Designing a helical binder for a phage tail terminator protein

How can a helix fit a surface where greasy side chains lie among charged ones? Covering a hydrophobic patch frees ordered water, but covering a charge is costly unless the binder supplies a partner. This site, formed by strands, loops and short stretches of helix, mixes both kinds of chemistry.

The target is a phage tail terminator protein from Avibacterium, possibly a single domain of it: MNIHNDIRKEVLSLLENNLEGIGRYSNGVPRIADLDADLPLVAVFIDDANADQSVIGYQEWHAGLNIVSYLPFEAGEDGLDTLSEKIYNLILKHAFENLSIKFARSYDYDFDTTSNVWISSAIAFDITYKFEQINNFKE

The starting design is a 77-residue minibinder that meets the target with helices 1 and 3: GEKEERFAKFQARFLRRKGMRVLRKLEREFRDDPEAMREIGRLARALEYAYETGDGDDFNEFFEAAREVRAEFKRRQ

In silico complex, binder last:
């Protein structure tokens, strides 16, 4: 749905305008990484979405917004926490046009202990947004 | 390349957990609808394929397909 792309783009724009030193932003789950150019990497994706019908011809949607940061392994938890706190605060303080933030659902670390190349963290937000049907019944 | 494949494997654990959460939500919502449950079974196989490849494109396809299945069977209720 185009609204999900609009949401991801709005979130990415906020992050791009306020974070420094990011090698690449990904609209959705990243497909390819180049260590020399792409780290730090910040990805924004939506894991599920569902609608509640609250008014005929009008739907309120609920989704999980995921913001994932990837850093070199040597950055450690301190590096992830510093970047994640900036992202968390930017998201919660911003007045978005296309979505409303309900709350942060989870914060997850992941460490590549097999090859010691990457670390990551993910913040998942529960979000809401509205989607109007064309040909609204109230007309 | 080898770097892209290693990165894909690194992120695959996390993405599979997110995919499994989506599948569990679908199962709870549609457990009384045999056609929906068959489609959820196809989604489960797609998630395992994405996990095996570790490819971000396969995961993005899974998440898109899961949203489409939900929308389709929700409309039919």
């Amino acid at each position: 749905m185009n609204i999900h792309n609009d949401i991801r783009k709005e979130v990415l724009s906020l992050l791009e305008n306020n974070l420094e030193g990011i090698g690449r932003y990904s609209n959705g789950v990243p497909r390819i990484a180049d260590l020399d150019a792409d780290l730090p990497l910040v990805a924004v994706f939506i894991d599920d979405a569902n609608a509640d019908q609250s008014v005929i011809g009008y739907q309120e949607w609920h989704a999980g917004l995921n913001i994932v940061s990837y850093l070199p392994f040597e950055a450690g938890e301190d590096g992830l926490d510093t970047l994640s706190e900036k992202i968390y605060n930017l998201i919660l303080k911003h007045a978005f046009e296309n979505l409303s933030i309900k709350f942060a659902r989870s914060y997850d670390y992941d460490f590549d202990t097999t090859s010691n190349v990457w670390i990551s963290s993910a913040i998942a937000f529960d979000i809401t947004y509205k989607f109007e049907q064309i040909n609204n019944f109230k007309e | 390349g080898e770097k892209e494949e290693r990165f894909a494997k690194f992120q695959a654990r996390f993405l599979r957990r997110k995919g499994m959460r989506v599948l569990r939500k679908l199962e709870r919502e549609f457990r009384d609808d045999p056609e929906a449950m068959r489609e959820i079974g196809r989604l489960a196989r797609a998630l395992e394929y994405a996990y095996e490849t570790g490819d971000g494109d396969d995961f993005n396809e899974f998440f898109e397909a899961a949203r489409e299945v939900r929308a389709e069977f929700k409309r039919r209720q």

All structures and binding effects here are a model's estimates, not measurements. Each variant is made from the current lead, the best design so far, and compared with it. Mutations are always in the binder.

1. What does E4G, in helix 1, do to binding? Prediction: affinity decreases, and the starting design remains the lead. Binder E4 rests against target I32, whereas the glycine variant cannot be placed reliably. Glycine removes that side chain and favors helices poorly, either of which could contribute.

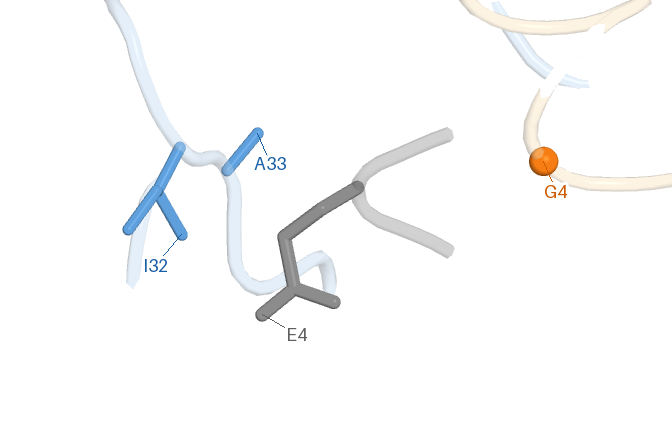
E4G, overlaid on the earlier pose near target I32 and A33, with the old side chain in gray, the new in orange and target residues in blue. Each close-up shows one of several predicted models, with close polar atoms joined by dashes; a bond that most other predictions lack is treated as absent in the text.

2. How does F14K, midway along helix 1, fare? Prediction: it is expected to be a much stronger binder and becomes the current lead. The phenylalanine lies against target F45, V68 and A122; the lysine instead forms a salt bridge with target D110. The pose shifts, bringing binder K3 onto target V117 and moving binder E4 from target I32 to A33. The charge pair and the new seating together plausibly outweigh the lost hydrophobic packing.

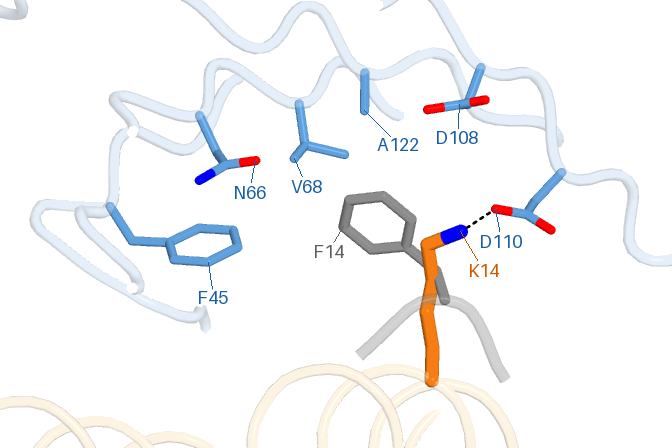
F14K with target F45, V68, D110 and A122.

3. What follows from Q11V in helix 1? Prediction: it impairs binding and is dropped. Glutamine touches target V29 and hydrogen-bonds to the backbone of P30. Valine contacts target P30 and Y70 but cannot make that bond, and binder N60 also loses its bond to the target V29 backbone. This loop seems to need polar partners.

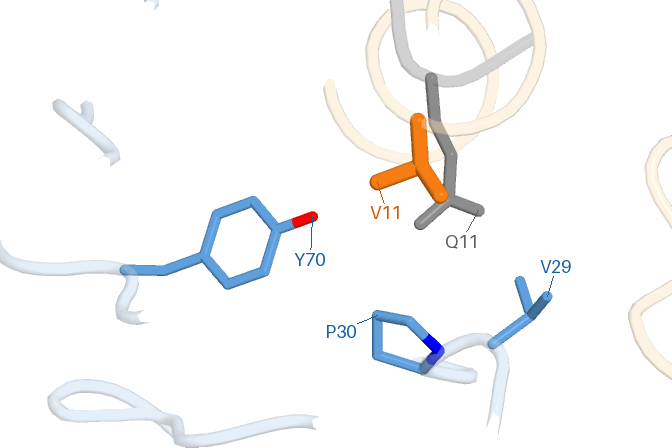
Q11V with target V29, P30 and Y70.

4. What is the effect of E68D in helix 3? Prediction: the effect is negative, so E68 stays. Both acids hydrogen-bond to the backbone of target M1, and the contacts leave the difference unexplained. Aspartate's lower helix propensity is one possibility.

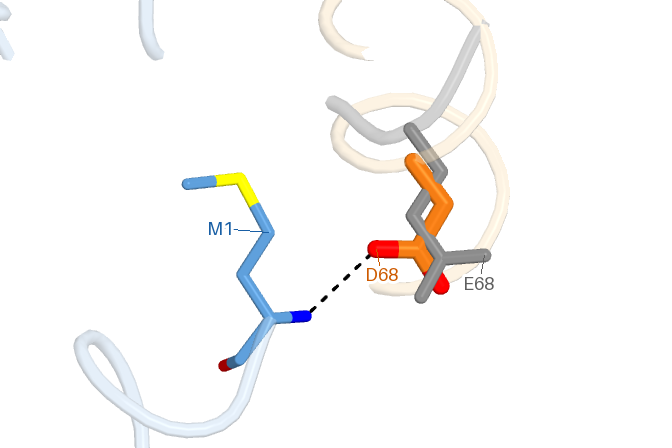
E68D with target M1.

5. How does F7M, in helix 1, compare? Prediction: it is very damaging and is discarded. Binder F7 nestles among target I32, L35, Y70 and W118. With methionine, no dependable pose emerges. A flexible chain probably cannot replace a flat ring among these aliphatic and aromatic neighbors.

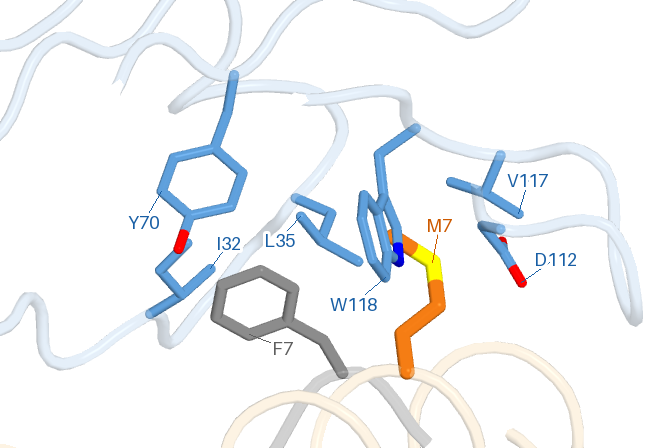
F7M, overlaid on the earlier pose, with target I32, L35, Y70 and W118.

6. What about F7L at the same position? Prediction: affinity falls sharply, and F7 is retained. Leucine also leaves the binder's placement uncertain, so its contacts are unknown. Taken with methionine, this suggests that the cluster around target Y70 and W118 needs the ring's size and shape as well as its hydrophobicity.

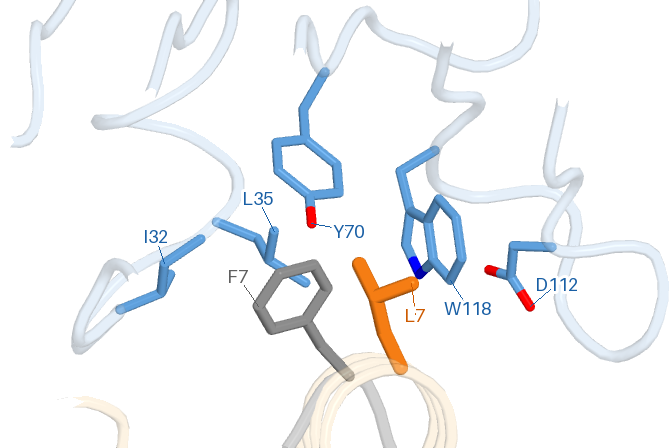
F7L, overlaid on the earlier pose, with target I32, L35, Y70 and W118.

7. What does L15M do in helix 1? Prediction: it is advantageous, and F14K/L15M becomes the current lead. Both side chains lie against target V29 and F45, while binder Q11 gains packing against target P30. Unbranched methionine may adapt better to this patch and let the helix settle against the loop.

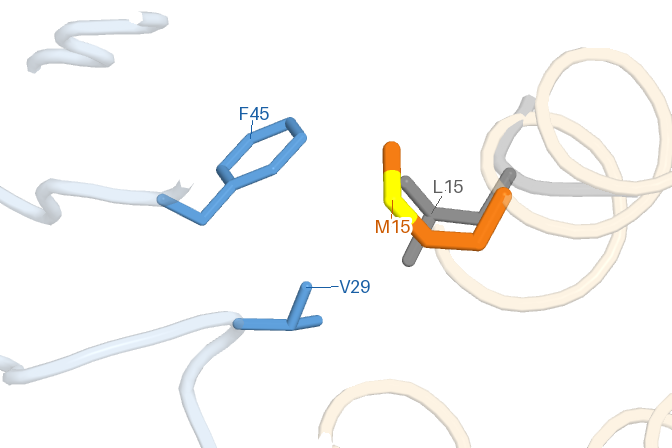
L15M with target V29 and F45.

8. How does F63Y, in helix 3, affect binding? Prediction: it is expected to be a much weaker binder, so the lead stands. Either ring touches target D47, but with tyrosine the pose shifts. Binder Q11 loses its bond to the target P30 backbone, and binder K25 its salt bridge with target D48. The added hydroxyl may be hard to accommodate without moving the binder.

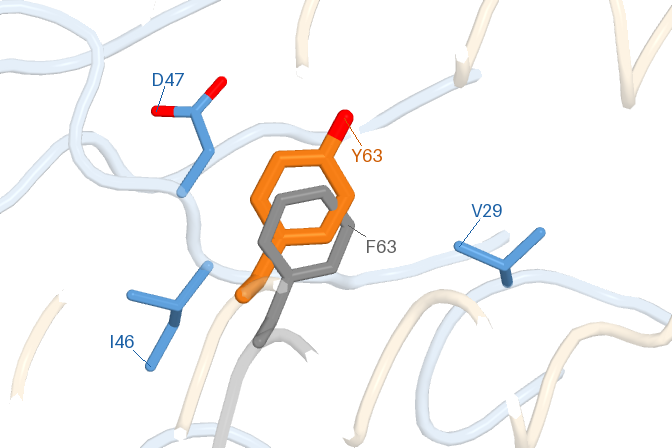
F63Y with target V29, I46 and D47.

9. What comes of the charge reversal E4R in helix 1? Prediction: the effect is strongly negative, and E4 stays. Despite the like charge of target D34, glutamate lies along A33, D34 and L35 and hydrogen-bonds to the L35 backbone. Arginine instead touches target I32 and pairs with D36. The pose shifts, and binder K3 loses target L35, D36 and V117. The new salt bridge apparently comes at the expense of a better arrangement.

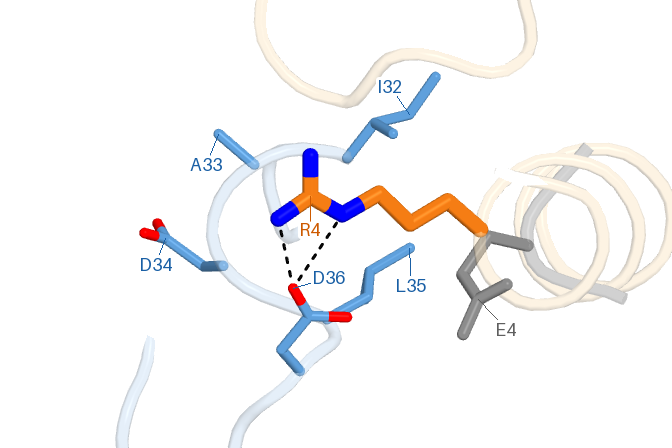
E4R with target I32, A33, D34, L35 and D36.

10. Does R70K, in helix 3, change binding? Prediction: it is tolerated but brings no clear gain, so R70 remains. Lysine preserves the salt bridge with target D48 and the bond to the A49 backbone, trading packing on A49 and N50 for a hydrogen bond to N50. Either long, positive donor seems to serve.

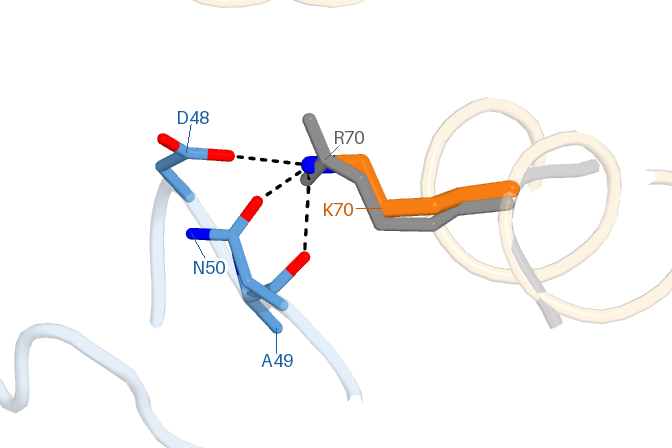
R70K with target D48, A49 and N50.

11. What happens with K25H in helix 1? Prediction: affinity is about the same, and the lead is unchanged. A hydrogen bond to target D48 replaces the salt bridge, and binder D55 gains packing against target R31. A full positive charge appears unnecessary here.

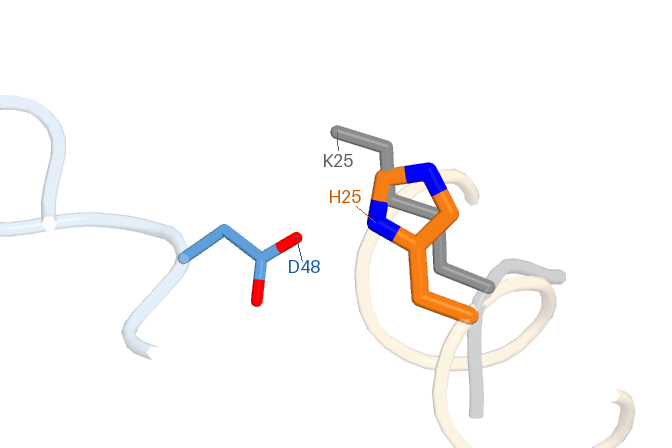
K25H with target D48.

12. How does K18M, in helix 1, perform? Prediction: it greatly impairs binding and is set aside. Lysine lays its hydrocarbon stem on target F45 and pairs its charge with D47. Methionine keeps only the F45 contact, and binder R67 also loses its bond to the D47 backbone. Salt bridges gained elsewhere, with target D110 and R31, do not appear to compensate.

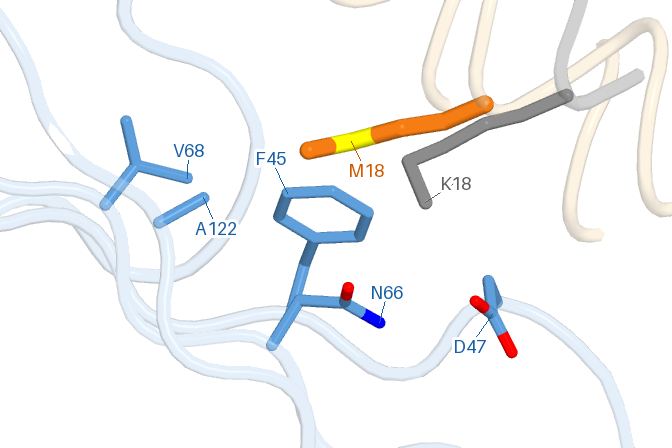
K18M with target F45 and D47.

13. What does D55E, in a binder loop, do? Prediction: the effect is neutral, and D55 stays. Aspartate forms a salt bridge with target R31, which glutamate only grazes. That pairing probably contributes little, as is common for ion pairs open to water.

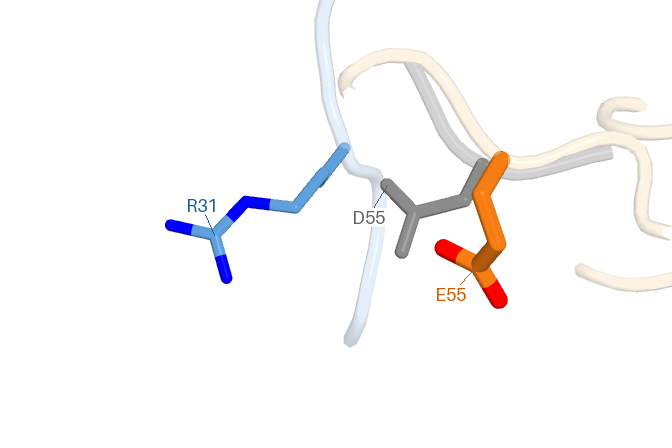
D55E with target R31.

14. How does R67E, in helix 3, turn out? Prediction: affinity decreases greatly, so the lead is kept. Both residues contact target H4 and A49, but glutamate loses arginine's bonds to the backbone of target I46 and D47. Although it removes a like charge near target R8, it brings an acid toward D47 and D48, which probably costs more.

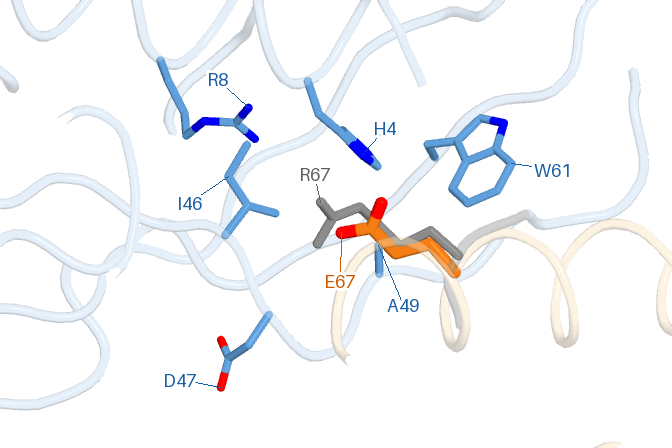
R67E with target H4, R8, I46, D47 and A49.

15. What is the result of K3R, near the start of helix 1? Prediction: it is expected to be a weaker binder and is not carried forward. Arginine keeps lysine's packing on target L35 and V117 and its salt bridge with D36, so the local contacts offer no explanation. Contacts with target A33, R31 and M1 disappear elsewhere, perhaps because the bulkier tip disturbs the fit.

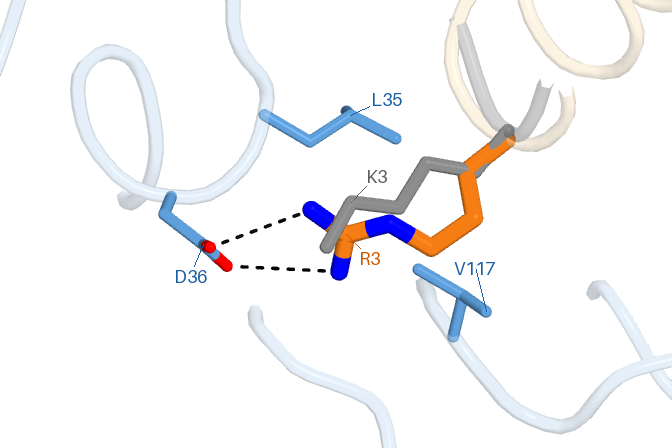
K3R with target L35, D36 and V117.

16. What does E4F do in helix 1? Prediction: it is severely damaging, and E4 is kept. The model finds no trustworthy pose. Like glycine and arginine, phenylalanine cannot accept a side-chain hydrogen bond from the target L35 backbone, which may be their shared handicap.

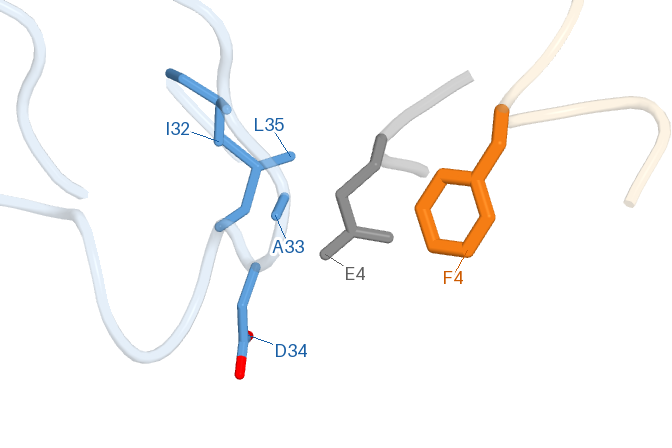
E4F, overlaid on the earlier pose, with target I32, A33, D34 and L35.

17. How does K14F, which restores the starting residue, fare alongside M15? Prediction: the effect is strongly negative, so K14 stays. The ring returns to target F45, V68 and A122, and the salt bridge from this position to D110 is lost. Binder K18 leaves target F45, and both it and binder R21 now lie near the like charge of target R105. Lysine again appears to support a better seating of the whole helix.

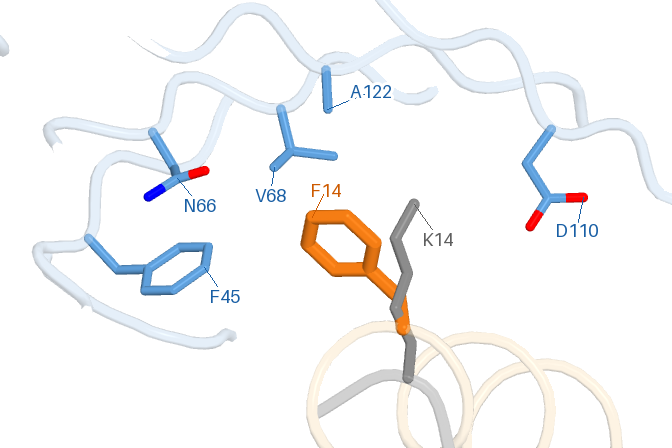
K14F with target F45, V68, D110 and A122.

18. What about K18T in helix 1? Prediction: affinity drops steeply, and K18 remains. Short, neutral threonine touches target D47 but loses both the salt bridge and the packing on F45. Binder R21 pairs with D47 instead, while approaching target R105. Methionine and threonine both lack lysine's positive tip, suggesting that this charge matters at position 18.

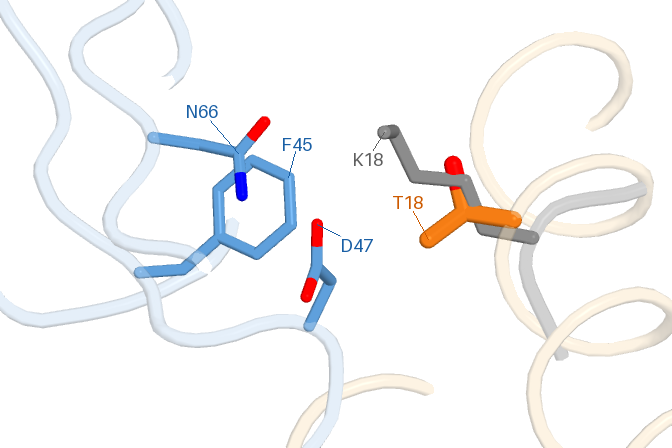
K18T with target F45 and D47.

19. How does R67Y, in helix 3, compare? Prediction: it improves binding and becomes the current lead. Tyrosine lies against target H4, D47 and A49, and a bond to the D48 backbone replaces arginine's bonds to I46 and D47. The like charge near target R8 is gone. Binder R70 gives up its salt bridge with target D48 but reaches W61, and the backbone of binder A71 bonds to target Q59. Unlike glutamate, a neutral ring with a hydroxyl offers packing and a donor without adding negative charge, which may explain the gain.

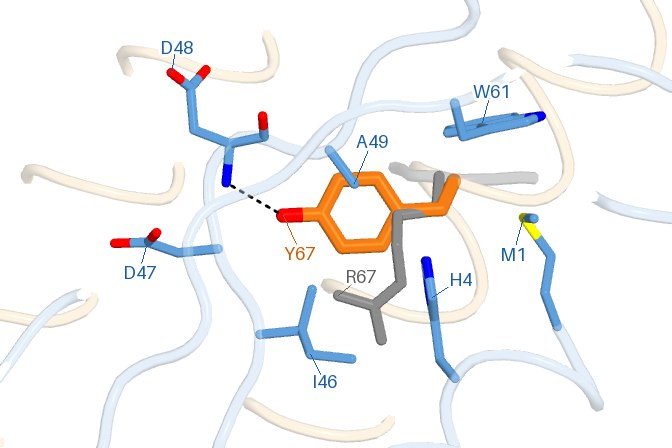
R67Y with target H4, I46, D47, D48, A49 and W61.

The best design overall, F14K/L15M/R67Y, has a confidently modelled interface and is predicted to bind much more strongly than the starting design.

Final sequence: GEKEERFAKFQARKMRRKGMRVLRKLEREFRDDPEAMREIGRLARALEYAYETGDGDDFNEFFEAAYEVRAEFKRRQ

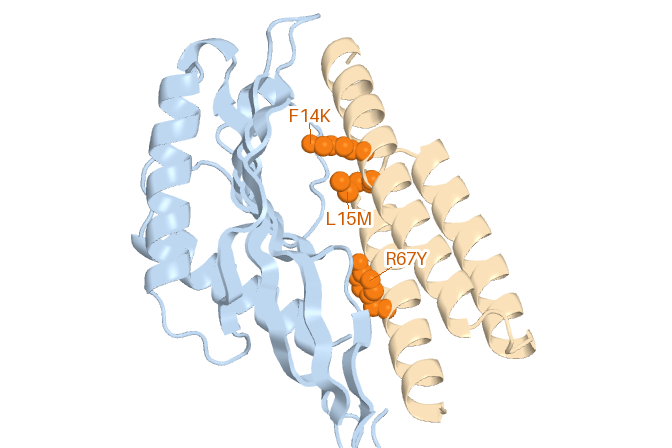
The final complex, with the target in pale blue, the binder in pale orange and the side chains that differ from the start as orange spheres.

What does this target want from a binder? Along helix 1, the predictions favor phenylalanine at position 7 for the cluster around target Y70 and W118, and methionine at 15 against target V29 and F45. They favor lysines at 14 and 18 to meet target D110 and D47, and lysine over arginine at 3 beside target D36. Binder E4 and Q11 are preferred as partners for the backbone of target L35 and P30.

On helix 3, the predictions favor phenylalanine over tyrosine at 63, tyrosine at 67 between target H4 and A49, and glutamate over aspartate at 68. Binder positions 25, 55 and 70 tolerate the substitutions tested.

The modelled results argue against aliphatic replacements at 7, phenylalanine at 14, neutral residues at 18, an acid at 67, and giving up the backbone hydrogen bonds made from 4 and 11. An added salt bridge or hydrophobic contact appears worthwhile only when the rest of the interface still fits around it.